A binder to this site on a bacterial biotin/lipoyl-binding carrier protein faced a mixed chemical surface. Acidic side chains, which are costly to strip of water, lay among methionines, isoleucines and a tryptophan on a set of strands and loops. An antibody Fv was edited against this surface, and each design was compared with the best one so far, called the baseline. All structures and binding effects were computed estimates that would need confirming by experiment.

Target sequence: MTEVKAELVGNVWKITAKPGDQVAEDDVLMILESMKMEIPVTAPRAGRVSEIRVKETEVVKEGQVLVVLE

Starting Fv: VH: QVQLVQSGAEVKKPGSSVKVSCKASGYTFTSYQMHWVRQAPGQGLEWIGVISIRLDSAAYNQKFKGRATITADKSTSTAYMELSSLRSEDTAVYYCARDFYSTRPGVRQSYVWGQGTLVTVSS VL: QIQLTQSPSSLSASVGDRVTITCSASSSVKYIYWYQQKPGKAPKAWIYKTSKLASGVPSRFSGSGSGTDYTLTISSLQPEDFATYYCQQYNPPSSTFGGGTKVEIK

Numbering runs sequentially along each chain and follows no antibody scheme. Binder residues are marked heavy-chain or light-chain, and unmarked residues belong to the target.

The first design combined heavy-chain S57R with light-chain P93G. The serine had rested against Lys36 and hydrogen-bonded to its backbone, while the proline had touched Met35. The pair amounted to a predicted downgrade to binding. Arginine still met Lys36 but without the hydrogen bond, glycine only grazed Met37, and heavy-chain Leu55 lost Lys36. Either edit could have been responsible.

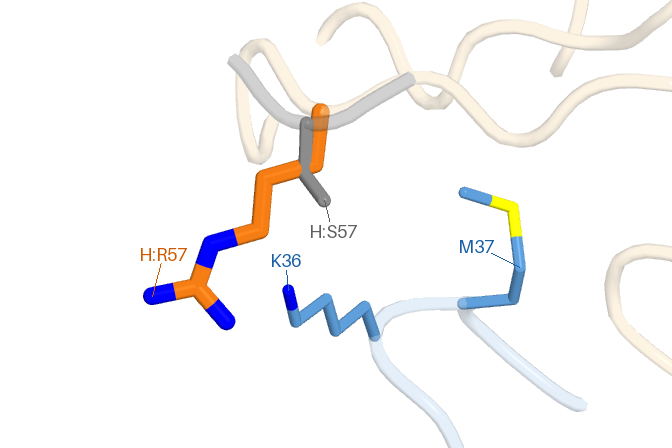
Heavy-chain S57R near Lys36 and Met37, with the old side chain gray, the new one orange and target residues blue, as in all close-ups. Each close-up shows one of several predicted models, with close polar atoms joined by dashes; a bond that most other predictions lack is treated as absent in the text.

Heavy-chain R54K replaced an arginine that lay against Trp13 and Glu38 and formed salt bridges with Glu33 and Glu38. This design was expected to bind less avidly than the baseline. Lysine retained only Glu38, although heavy-chain Leu55 picked up Trp13. Its compact amine probably could not span the glutamates as the broad guanidinium group had.

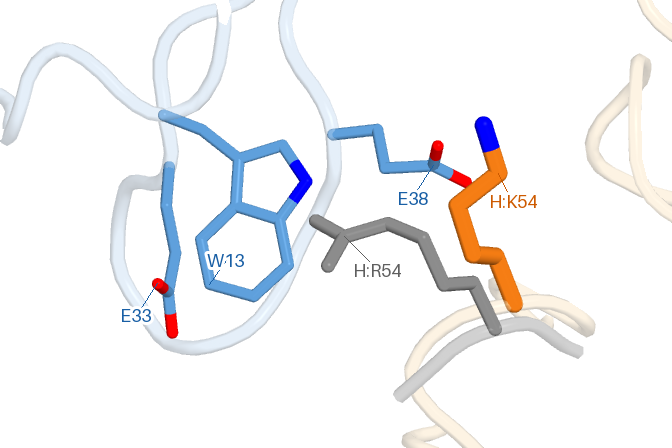
Heavy-chain R54K with Trp13, Glu33 and Glu38.

Heavy-chain S52K changed a serine that touched Met37 and hydrogen-bonded to Glu38. With this edit, the modelled association deteriorated sharply. The binder could not be placed reliably, so no new contacts could be read. A long lysine may not have fitted the serine's space, despite the negative charge nearby.

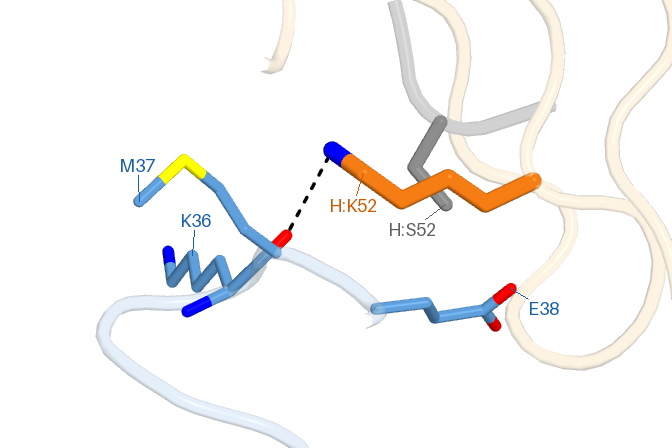
Heavy-chain S52K with Lys36, Met37 and Glu38.

Light-chain K52N was tried at a lysine that formed salt bridges with Glu25 and Asp26. Binding rose, according to the model. Asparagine made no lasting contact with the target, but heavy-chain Tyr101 gained a hydrogen bond to Asp26, heavy-chain Ser52 settled against Glu38, and heavy-chain Ala59 reached Met37. Light-chain Tyr48 and Pro93 lost their packing against the target's Asp26 and Met35, respectively. The salt bridges may have been worth less than the rearrangement that accompanied their removal. This design became the baseline.

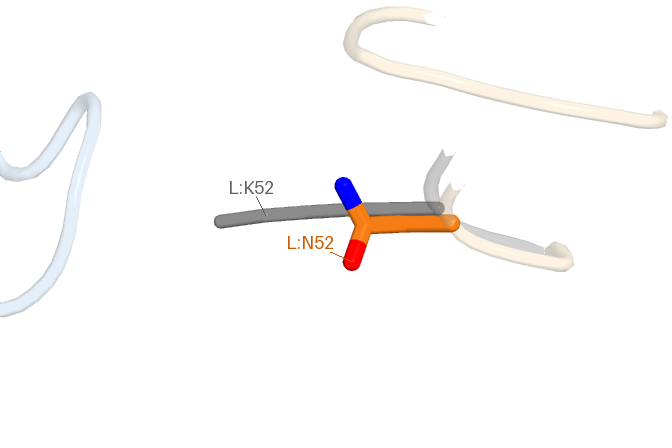
Light-chain K52N, with the earlier binder laid onto the new pose and no target residue near enough to draw.

The next design paired heavy-chain Q33Y with light-chain Y33N. The glutamine had contacted Glu38 and hydrogen-bonded to its backbone, whereas the light-chain tyrosine had only brushed Asp26. When the binder carried both edits, its predicted affinity fell steeply. The new tyrosine kept the backbone bond and added Met37, and the asparagine had no stable partner. However, heavy-chain Val50, Ser52 and Leu55 lost packing against the target's Met37, Glu38 and Glu33, respectively. The ring may have crowded its neighbours, though this design alone could not separate the edits.

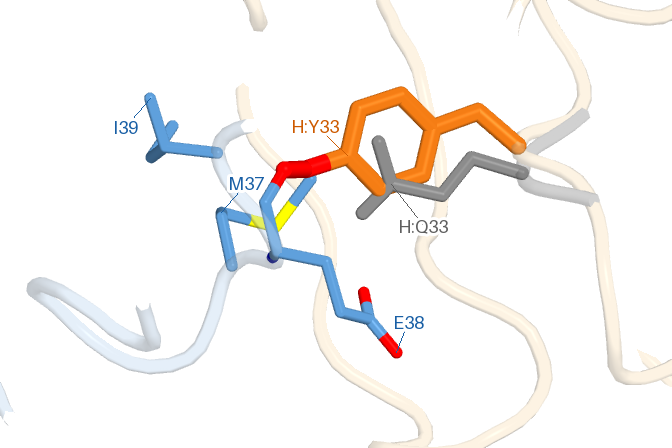
Heavy-chain Q33Y with Met37, Glu38 and Ile39.

Heavy-chain R54F and light-chain P92I together replaced the arginine bridging Glu33 and Glu38 and a proline resting on Ile39 and Pro40. They constituted a large downgrade to computed binding. No dependable arrangement of the complex emerged. Loss of the charge pairing was a plausible cause, as was a change in the shape of the proline's loop.

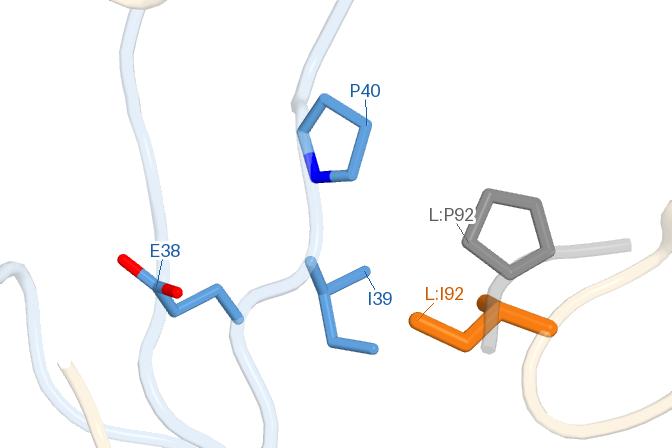
Light-chain P92I with Glu38, Ile39 and Pro40, the variant laid onto the earlier design's pose.

Light-chain Y33N was then made alone, at the tyrosine that skimmed Asp26. The binder was predicted to hold the target less avidly than the baseline did. Asparagine again found no steady partner, and heavy-chain Ser52 lost its packing against Glu38. These small changes did not readily explain the result, and the ring may have supported nearby loops. Because the earlier pair had fared worse still, heavy-chain Q33Y had probably added a penalty.

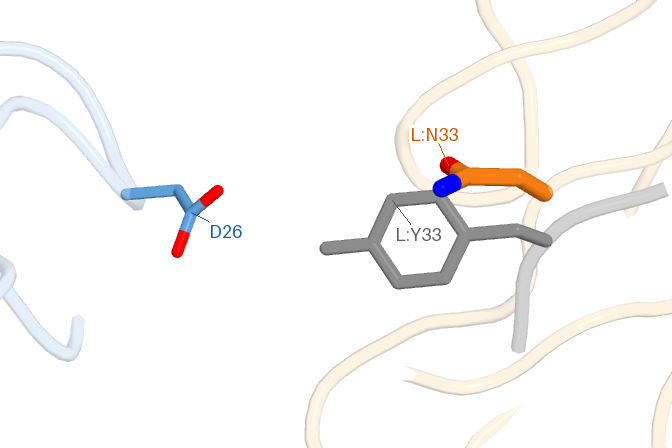
Light-chain Y33N with Asp26.

Heavy-chain Y101M exchanged a tyrosine that hydrogen-bonded to Asp26 and lay across Asp26, Val28, Pro40 and Thr42. With methionine there, the association seemed to deteriorate in the model. Of those partners only Pro40 remained, and heavy-chain Ser52, Ala59 and Thr103 also shed contacts, although light-chain Pro93 regained Met35. A flexible thioether apparently could not substitute for a broad ring tipped with a hydroxyl.

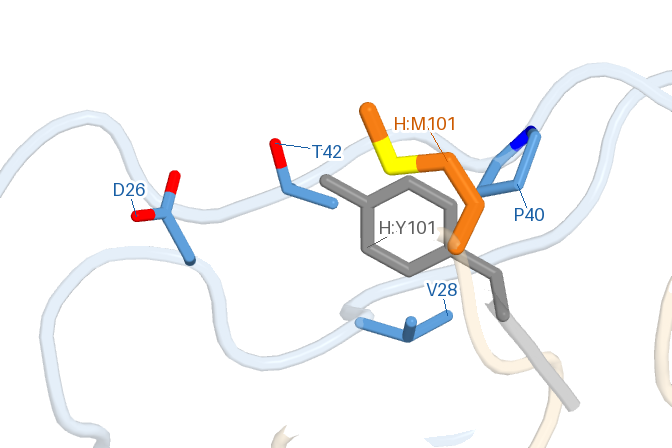
Heavy-chain Y101M with Asp26, Val28, Pro40 and Thr42.

Heavy-chain V50I and Q109N altered a valine that touched Met37 and a glutamine at the fringe of Asp26 and Val28. When they were tried together, computed binding rose. Each new residue kept its predecessor's contacts. Elsewhere, light-chain Tyr31 recovered a hydrogen bond to Glu7, light-chain Tyr48 returned to Asp26 and light-chain Pro93 to Met35, while other contacts lapsed, including that of heavy-chain Ala59 with Met37. Isoleucine may have filled the space beside Met37 better, but neither edit was isolated. Both joined light-chain K52N in the baseline.

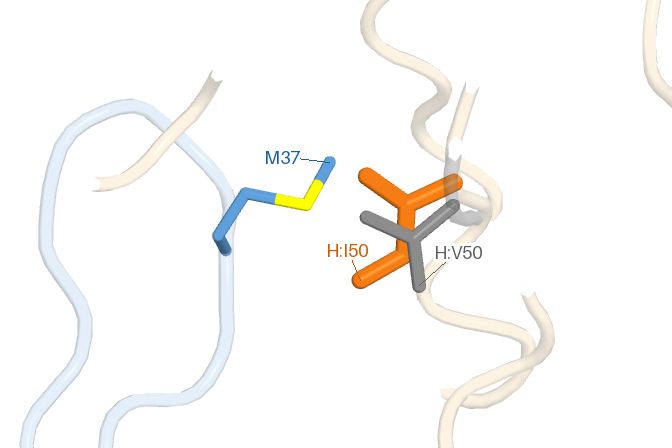
Heavy-chain V50I with Met37.

Heavy-chain S57E was combined with light-chain Y31K. The serine had bonded to the Lys36 backbone, and the tyrosine had both leaned on Glu7 and hydrogen-bonded to it. In a binder carrying these edits, affinity was predicted to fall. Lysine formed a salt bridge with Glu7, but glutamate merely touched Lys36, and heavy-chain Thr103 lost Trp13. Complementary charges apparently did not repay the lost hydrogen bonds, though the share of each edit was unresolved.

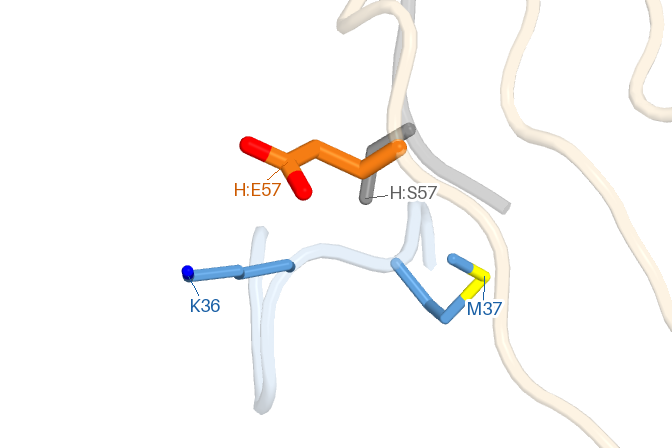
Heavy-chain S57E with Lys36 and Met37.

Light-chain P92G replaced the proline that sat against Ile39. The edit registered as a major downgrade to predicted binding. Glycine made no persistent contact, and heavy-chain Thr103 parted from Trp13. The proline had likely supplied both a nonpolar surface and a stiff backbone, neither of which glycine offers.

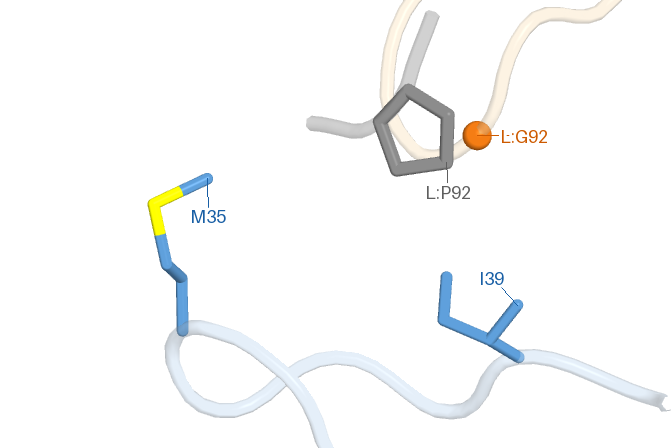
Light-chain P92G with Met35 and Ile39.

Heavy-chain R54W changed the arginine that engaged Trp13, Glu33 and Glu38. This design was expected to bind far less avidly than the baseline. The new indole met Trp13, but the salt bridges disappeared and heavy-chain Leu55 traded Glu33 for Trp13. Together with the milder loss for lysine and the severe one for the design containing phenylalanine, this suggested that positive charge mattered more here than aromatic contact.

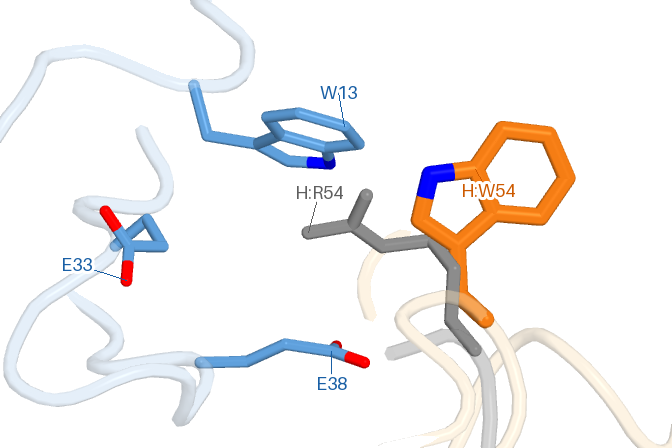
Heavy-chain R54W with Trp13, Glu33 and Glu38.

Heavy-chain S57I altered only the serine bonded to the Lys36 backbone. With it, the computed association deteriorated greatly. Isoleucine touched Lys36 without a hydrogen bond, and heavy-chain Leu55 came away from Lys36 and Met37. Every replacement at this position had lost the same bond, which pointed to the hydroxyl as important. The branched side chain may also have displaced the leucine.

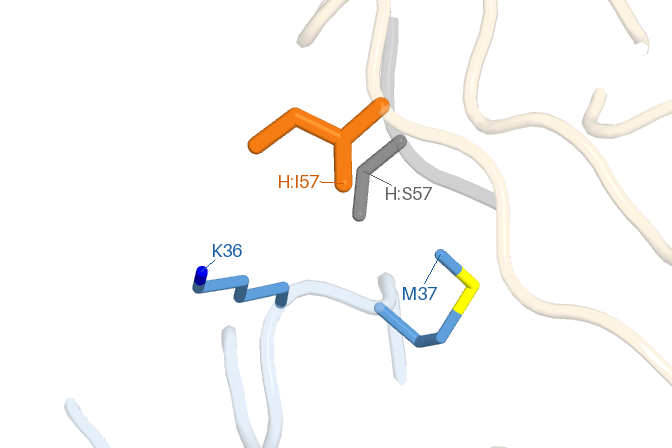
Heavy-chain S57I with Lys36 and Met37.

Heavy-chain I50M and T103F were tried at an isoleucine adjoining Met37 and a threonine touching Trp13, Ile31 and Glu38. Binding dropped sharply in the model. Methionine stayed on Met37, while phenylalanine kept Ile31 and Glu38 and exchanged Trp13 for Pro40. Light-chain Tyr31 lost its hydrogen bond to Glu7. Extra bulk may have shifted the binder, but the contacts explained neither the size of the drop nor which edit caused it.

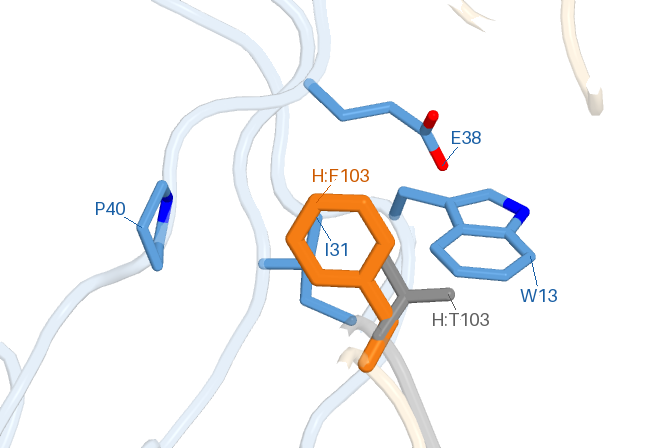
Heavy-chain T103F with Trp13, Ile31, Glu38 and Pro40.

Heavy-chain Q33N and light-chain P93T replaced the glutamine that held Glu38 and the proline beside Met35. With both in the binder, predicted affinity fell a long way. Asparagine preserved the bond to the Glu38 backbone but not the packing, and threonine still touched Met35. Heavy-chain Tyr101 lost Asp26 and heavy-chain Thr103 lost Trp13, while light-chain Pro92 gained Leu8. Either the shorter amide or a loosened light-chain loop could have tilted the interface.

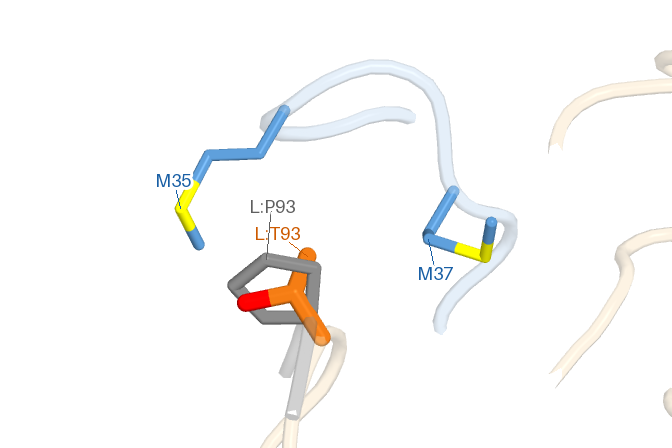
Light-chain P93T with Met35 and Met37.

The best design overall carried light-chain K52N with heavy-chain V50I and Q109N. It was predicted to bind far better than the starting Fv, and its interface was modelled with confidence.

Final Fv: VH: QVQLVQSGAEVKKPGSSVKVSCKASGYTFTSYQMHWVRQAPGQGLEWIGIISIRLDSAAYNQKFKGRATITADKSTSTAYMELSSLRSEDTAVYYCARDFYSTRPGVRNSYVWGQGTLVTVSS VL: QIQLTQSPSSLSASVGDRVTITCSASSSVKYIYWYQQKPGKAPKAWIYKTSNLASGVPSRFSGSGSGTDYTLTISSLQPEDFATYYCQQYNPPSSTFGGGTKVEIK

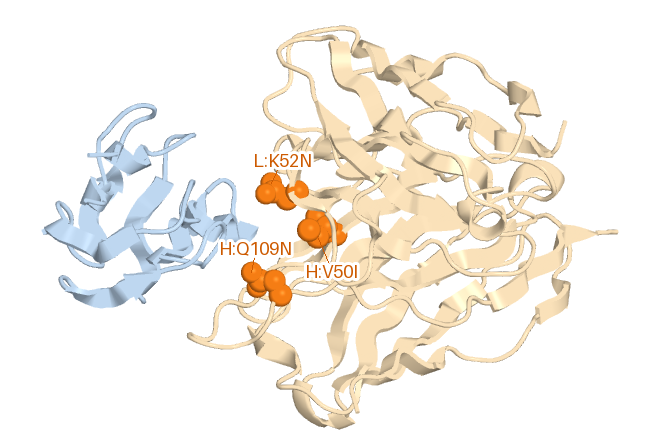
The whole final complex, with the target pale blue, the binder pale orange and side chains that differ from the start as orange spheres.

Taken together, the predictions favored a close fit to the target from Met35 to Pro40. Heavy-chain position 54 called for arginine to pair with Glu33 and Glu38. Small hydroxyl side chains suited heavy-chain positions 52 and 57, bonding to Glu38 and the Lys36 backbone, and heavy-chain Gln33 supplied an amide for the Glu38 backbone. Aliphatic heavy-chain Ile50 and Leu55 covered the target's Met37, while rigid light-chain Pro92 and Pro93 met its Ile39 and Met35. Heavy-chain position 101 favored tyrosine, reaching from Pro40 and Thr42 to Asp26. Support for heavy-chain Gln33, Ile50, Thr103 and Asn109, and for light-chain Tyr31 and Pro93, came only from paired edits and was less certain.

The predictions disfavored enlarging those serines, trading the arginine for an aromatic ring, putting glycine in place of light-chain Pro92, and shrinking light-chain Tyr33 to asparagine despite its marginal contact. They also argued against matching charges by proximity alone: no design that introduced a new charge improved, and neutral asparagine was preferred to a salt-bridging lysine at light-chain position 52.